Researcher: A tryptophan on a helix is the only aromatic residue at this site on our target, an endonuclease from Gammaproteobacteria. The binder is a nanobody.

The target sequence is: MKPVNKTSVELKKADVKSWFVYIILCTDGLLYTGITIDVNRRWQQHAGILKSGAKFFRARKPKTLLLVEIFNDRSSASKREYEIKKLSREKKLLLIESEINQIKQISDKTMTDKK

The starting nanobody is: QVQLQESGGGLVMTGGSLRLSCAVSGRTLEGTLLAWFRQAPGKEREFVSGMLWDFRLKYSADSVKDRFTISRDKTKNTVYLQMNSLKPEDTAVYYCAAEEDPVYPLFSNPEDYDYWGQGTQVTVSS

This is the structural model for those sequences.
Amino acid sequence: MKPVNKTSVELKKADVKSWFVYIILCTDGLLYTGITIDVNRRWQQHAGILKSGAKFFRARKPKTLLLVEIFNDRSSASKREYEIKKLSREKKLLLIESEINQIKQISDKTMTDKK
Amino acid sequence: QVQLQESGGGLVMTGGSLRLSCAVSGRTLEGTLLAWFRQAPGKEREFVSGMLWDFRLKYSADSVKDRFTISRDKTKNTVYLQMNSLKPEDTAVYYCAAEEDPVYPLFSNPEDYDYWGQGTQVTVSS
């Protein structure tokens, strides 16, 4: 499993920050939904490389980032996180496959910045 | 040992269609990112389309997203590229590539891929 030093989309200075809703596939096959301003740093926390990962990752490790949705503020991201957490696994998988998933936007930008 | 074998290339008229296949042997594809790249003479290898095997999470380059579709058949351990409305600028050698256990699905960077096929030629004539 390769650690990934990927950055969030940083559109402006600290005055305006993107919030990301994400789904992580875990080593035990479970799906974890969360929000963050920095996907790479949050991944490192969940992986145990940095402190303060969620309790959920005490029994399992993050394996693959499957979904990203980008928001302009925390309130919108938090509402979306709640909606996603209520979805069944089947509906989460459909969401991951859909055009709503903005993970390709993150992949393109991180490819041009660095690996 | 892992082997990727492309097939389905050939000569086709502008506006035509081709379906490329990439048969993978030597391992299961669980957790694998599969992609198609292409390289025209004198140009760099460029990303065409890719997918995570397990989740049908897929991405295609903007230049082809309306015309090319990536898919897979789990029973045959095979990834496909359906190419429709072909243009002369699609002429290239097409390569299948695989990345084991990607942490981040970085479709576009060829240096992230662990395994490569030998390529299949696609030629689009007017």

Modeller: Every structure and outcome here is predicted, and none comes from measurement. Numbering runs sequentially along each chain, not by an antibody scheme. Each round is compared with the baseline, the best design so far.

Researcher: Help me understand how p.Glu99Leu affects recognition of the target.

Modeller: Predicted recognition improves greatly, and this becomes the baseline. Glu99, in the binder's CDR3 loop, forms a salt bridge with target Lys2. Leucine gives that up and only grazes target Lys114, while the pose shifts. So faint a contact hardly explains the gain; removing the charge may let the binder settle into a better position.

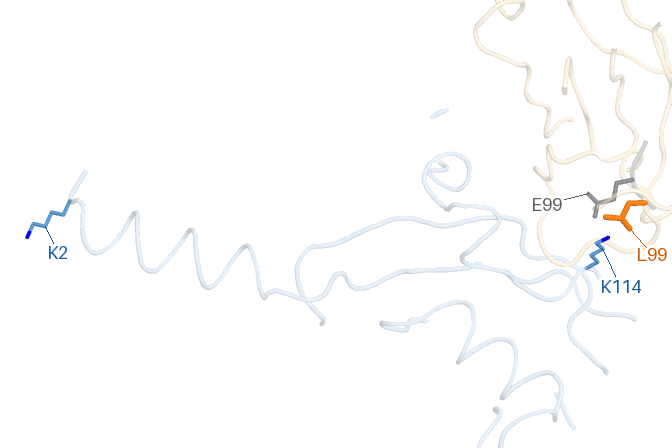
The p.Glu99Leu site, with the old side chain gray, the new one orange, and target Lys2 and Lys114 blue. The close-ups each come from a single predicted structure, whose polar contacts are dashed; only those that persist from model to model count as bonds in the text.

Researcher: Is p.Val103Ile bad news for binding?

Modeller: No, the prediction is neutral, and the baseline stays. In CDR3, both side chains rest against target Trp43, Met111, Asp113 and Lys114, and the backbone hydrogen bond to target Leu65 persists. Isoleucine loses contact with target Lys115 and a backbone bond to Lys114, apparently at little net cost.

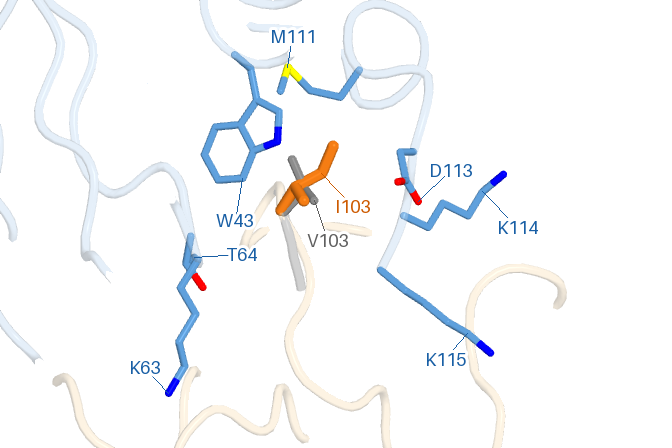
The p.Val103Ile site, with target residues including Trp43, Met111, Asp113, Lys114 and Lys115.

Researcher: Evaluate the effect of p.Phe55Glu on affinity.

Modeller: Predicted affinity decreases sharply, so phenylalanine stays. This CDR2 ring lies against target Leu25, Leu66 and Leu93, whereas the glutamate variant cannot be placed reliably. A patch of leucines offers a carboxylate nothing to replace the water it would shed, which probably explains the loss.

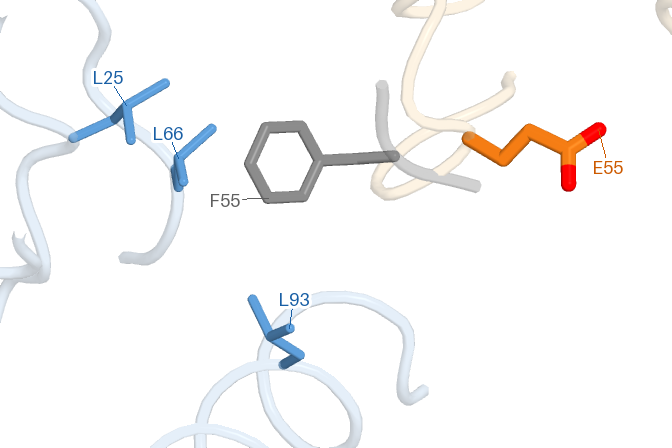
The p.Phe55Glu variant laid onto the baseline pose, with target Leu25, Leu66 and Leu93.

Researcher: What happens to binding in the p.Arg56Thr variant?

Modeller: It is expected to go down, so the mutation is dropped. Arg56 in CDR2 lies along target Glu97 and forms a salt bridge with it. Threonine makes a hydrogen bond there instead, which seems a poor substitute for a long, positive side chain.

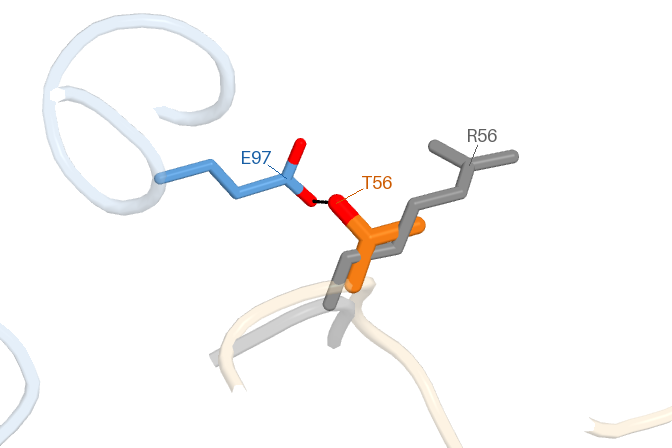
The p.Arg56Thr site, with target Glu97.

Researcher: Does p.Tyr113Arg disrupt association with the target?

Modeller: Yes, modelled association is severely disrupted, and the baseline stands. The binder's Tyr113, in CDR3, has no consistent target contact, yet arginine leaves the complex without a dependable pose. Contacts don't explain this; perhaps the ring supports the loop's shape.

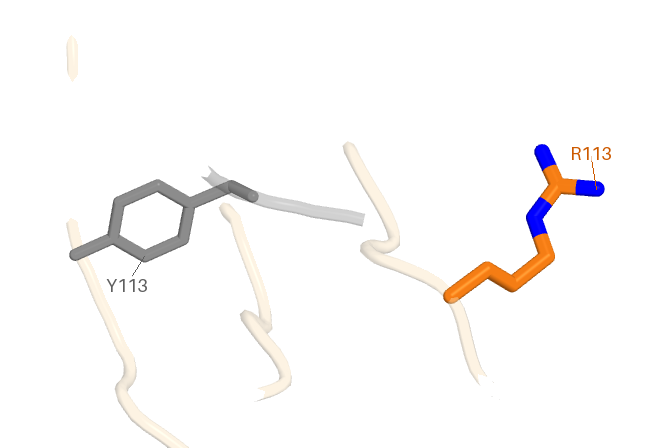
The p.Tyr113Arg variant laid onto the baseline pose, with no target residue near enough to draw.

Researcher: How does p.Leu52Thr affect recognition?

Modeller: Predicted recognition suffers badly, so leucine is kept. Leu52 in CDR2 only brushes target Thr64 and Leu66, but with threonine no convincing arrangement emerges. The smaller, more polar side chain may fail to support CDR2 beside the target's leucine patch.

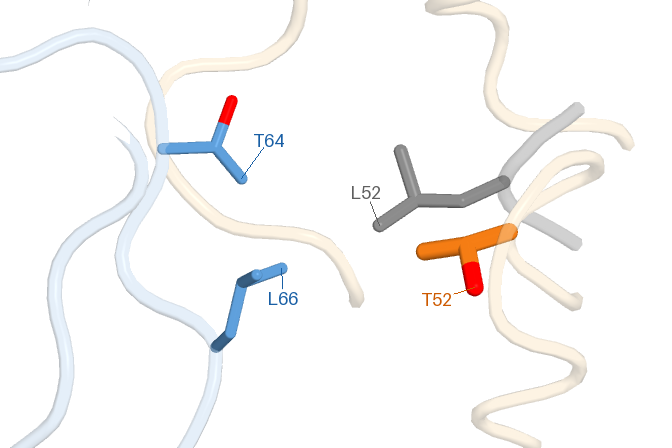
The p.Leu52Thr site, with target Thr64 and Leu66.

Researcher: Is p.Glu100Gln bad news for binding?

Modeller: No, computed binding is about the same, and the baseline is unchanged. Glu100 in CDR3 just reaches target Lys115, while glutamine has no lasting target contact. The negative charge appears to contribute little here.

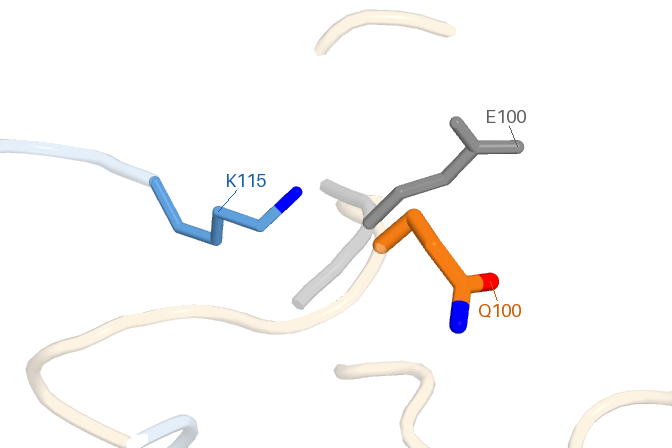
The p.Glu100Gln site, with target Lys115.

Researcher: Evaluate what p.Asp112Glu does to affinity.

Modeller: There is no discernible effect on predicted affinity, so aspartate stays. Asp112 in CDR3 touches target Lys114 and sits near the like charge of target Asp108. Glutamate keeps the Lys114 contact, adds a hydrogen bond to it involving the backbone, and no longer sits so near Asp108. These changes look favorable but bring no clear benefit.

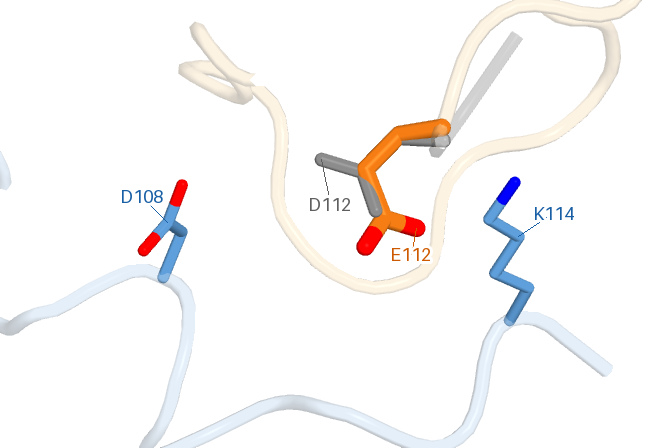
The p.Asp112Glu site, with target Asp108 and Lys114.

Researcher: What happens to binding with p.Tyr113Phe?

Modeller: It is predicted to go up, making this the baseline. Neither ring at this CDR3 position holds a target contact, although binder Tyr104 gains one with target Ser107. The benefit is probably indirect. Taken with the arginine result, it suggests that the position prefers a nonpolar ring.

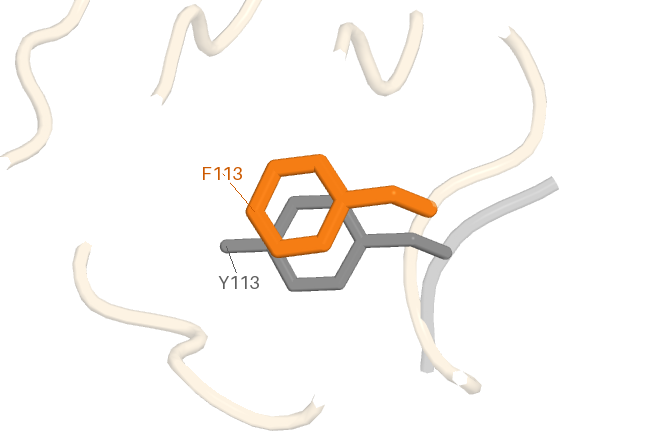
The p.Tyr113Phe site, with no target residue close enough to show.

Researcher: Does p.Phe107Arg disrupt association?

Modeller: No, modelled association is promoted, and the mutation is carried forward. Phe107 in CDR3 leans on target Asp108 and Lys114, whereas arginine forms a salt bridge with target Asp113. A positive side chain plausibly suits this charged stretch better than a ring. Elsewhere, binder Pro105 gains contact with target Thr64, while binder Val103 loses target Met111 and Lys114, including its backbone bond to the latter, so the bridge may not be the whole explanation.

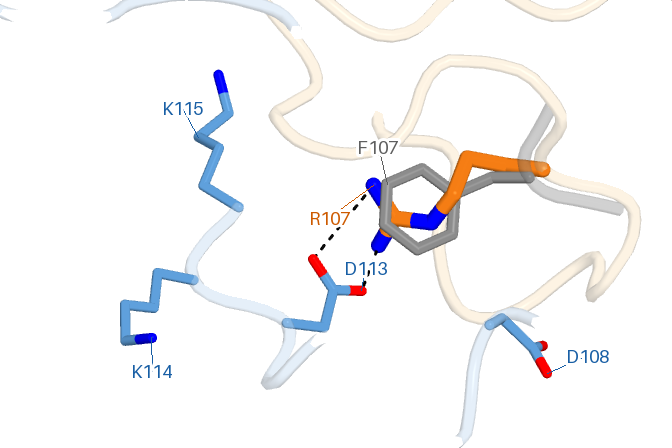
The p.Phe107Arg site, with target Asp108, Asp113, Lys114 and Lys115.

Researcher: Help me understand the effect of p.Arg56Lys on recognition.

Modeller: Predicted recognition looks essentially the same, so arginine remains. In this baseline, CDR2's Arg56 rests against target Glu97 without a salt bridge, and lysine does likewise. Either long, positive side chain seems to serve where threonine falls short.

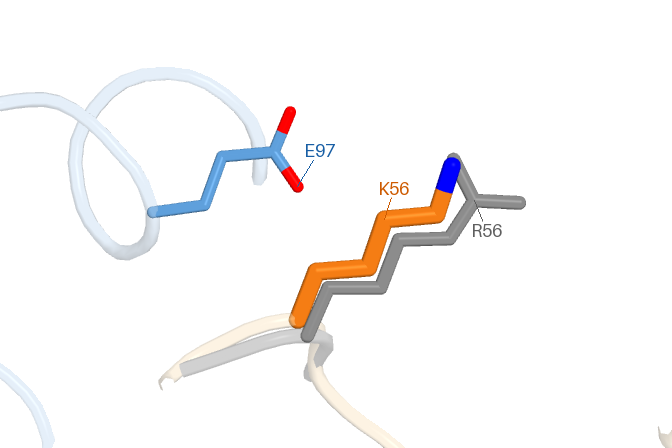
The p.Arg56Lys site, with target Glu97.

Researcher: Is p.Glu111Lys bad news for binding?

Modeller: No, it is neutral in the prediction and is not adopted. Neither residue at this CDR3 position steadily engages the target. Binder Leu99 gains contact with target Lys115, and binder Val103 and Tyr104 gain hydrogen bonds to target Asp113 and the Ile103 backbone, respectively. Extra contacts alone need not make a better design.

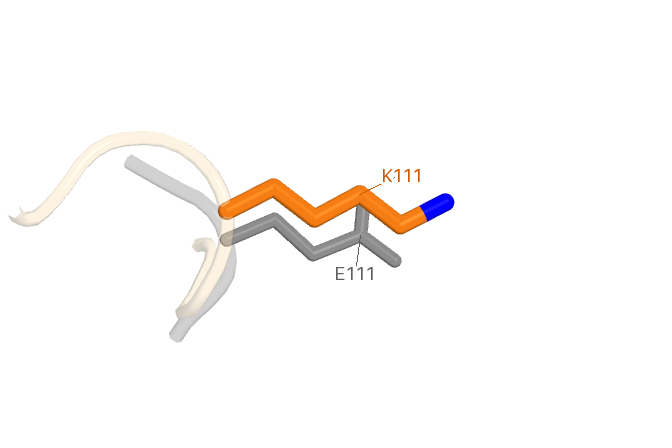
The p.Glu111Lys site, with no target residue within drawing range.

Researcher: Evaluate the effect of p.Val103Ile on affinity in the current baseline.

Modeller: Again, computed affinity shows no discernible change, and valine stays. Both CDR3 residues touch target Trp43 and keep the backbone bond to target Leu65. Isoleucine also reaches target Asp113, and binder Tyr104 hydrogen-bonds to the backbone of target Ile103. The extra carbon seems tolerated but unrewarded.

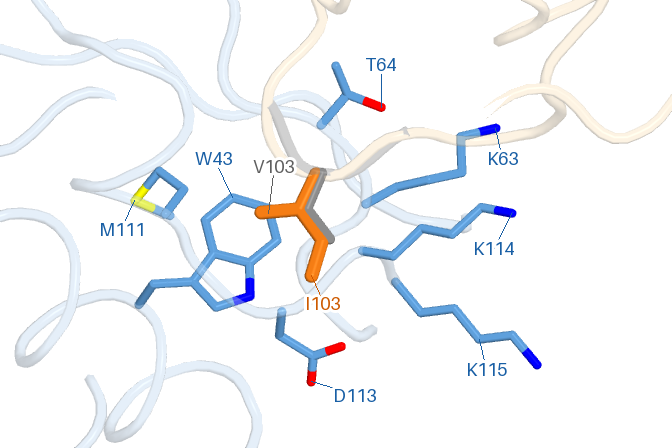
The p.Val103Ile site, with target residues including Trp43, Lys63, Thr64 and Asp113.

Researcher: What happens to binding in the p.Phe55Arg variant?

Modeller: It is expected to go down, so the baseline holds. Arginine at this CDR2 position keeps target Leu93 but loses Leu25 and Leu66, and binder Arg56 loses target Glu97. New contacts from binder Tyr104 to target Ile103, and from binder Arg107 to the backbone of target Asp108, do not compensate. With both charges faring poorly, the leucine patch appears to need a hydrophobic partner.

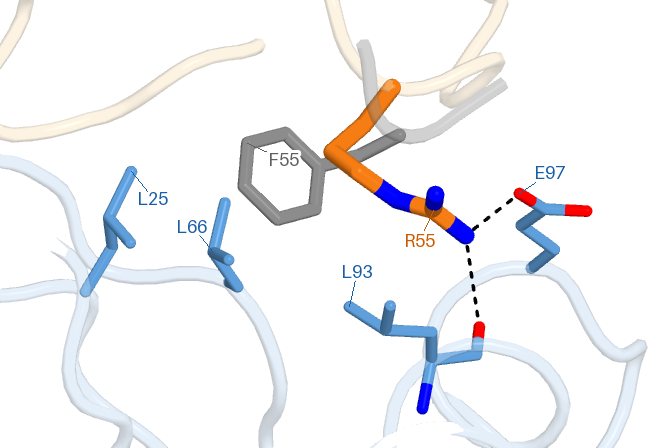
The p.Phe55Arg site, with target Leu25, Leu66, Leu93 and Glu97.

Researcher: Does p.Asn109Ser disrupt association?

Modeller: No, predicted association is essentially unaffected, and asparagine is retained. Neither side chain at this CDR3 position has a persistent target contact. Binder Val103 regains target Met111, and binder Tyr104 hydrogen-bonds to the backbone of target Ile103, without evident benefit.

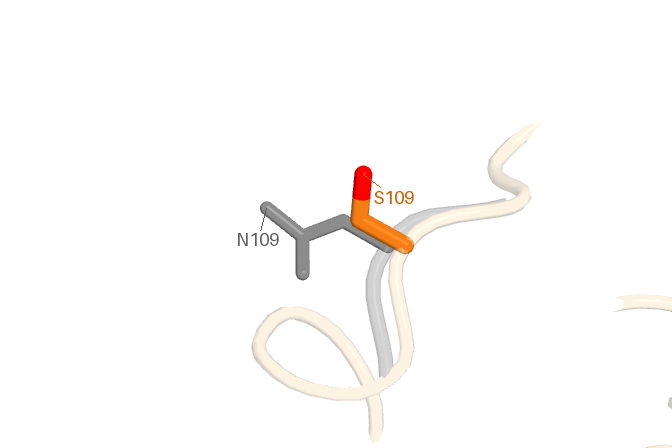
The p.Asn109Ser site, with no target residue near enough to appear.

Researcher: Which design is best overall?

Modeller: The one carrying p.Glu99Leu, p.Phe107Arg and p.Tyr113Phe. It is predicted to be far better than the start, with a confidently modelled interface.

Its sequence is: QVQLQESGGGLVMTGGSLRLSCAVSGRTLEGTLLAWFRQAPGKEREFVSGMLWDFRLKYSADSVKDRFTISRDKTKNTVYLQMNSLKPEDTAVYYCAALEDPVYPLRSNPEDFDYWGQGTQVTVSS

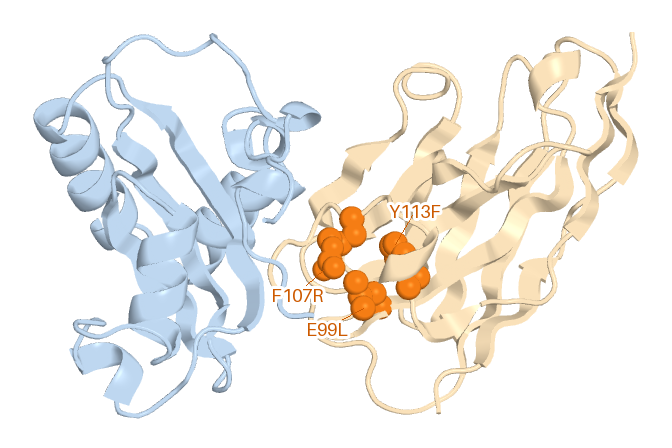
The whole final complex, with the target pale blue, the binder pale orange, and side chains that differ from the start as orange spheres.

Researcher: What does this target want from a binder?

Modeller: In CDR2, the predictions favor a hydrophobic ring at 55 against target Leu25, Leu66 and Leu93, a long positive side chain at 56 beside target Glu97, and leucine at 52. In CDR3, they favor valine or isoleucine at 103, touching target Trp43 with a backbone bond to Leu65, and arginine at 107 for target Asp113. Leucine at 99 and phenylalanine at binder position 113 are also preferred, despite little or no direct contact.

The final model also has binder Leu57, Pro105 and Leu106 around target Ile103, and binder Tyr104 against target Ile106, Asp108 and Met111. Binder Asp101 and Asp114 form salt bridges with target Lys63 and Lys115, respectively. No round tests those binder positions.

The predictions argue against either charge at binder position 55, threonine at 52 or 56, and arginine at 113. They favor covering the target's leucine patch with a nonpolar side chain and placing positive ones beside its Glu97 and Asp113.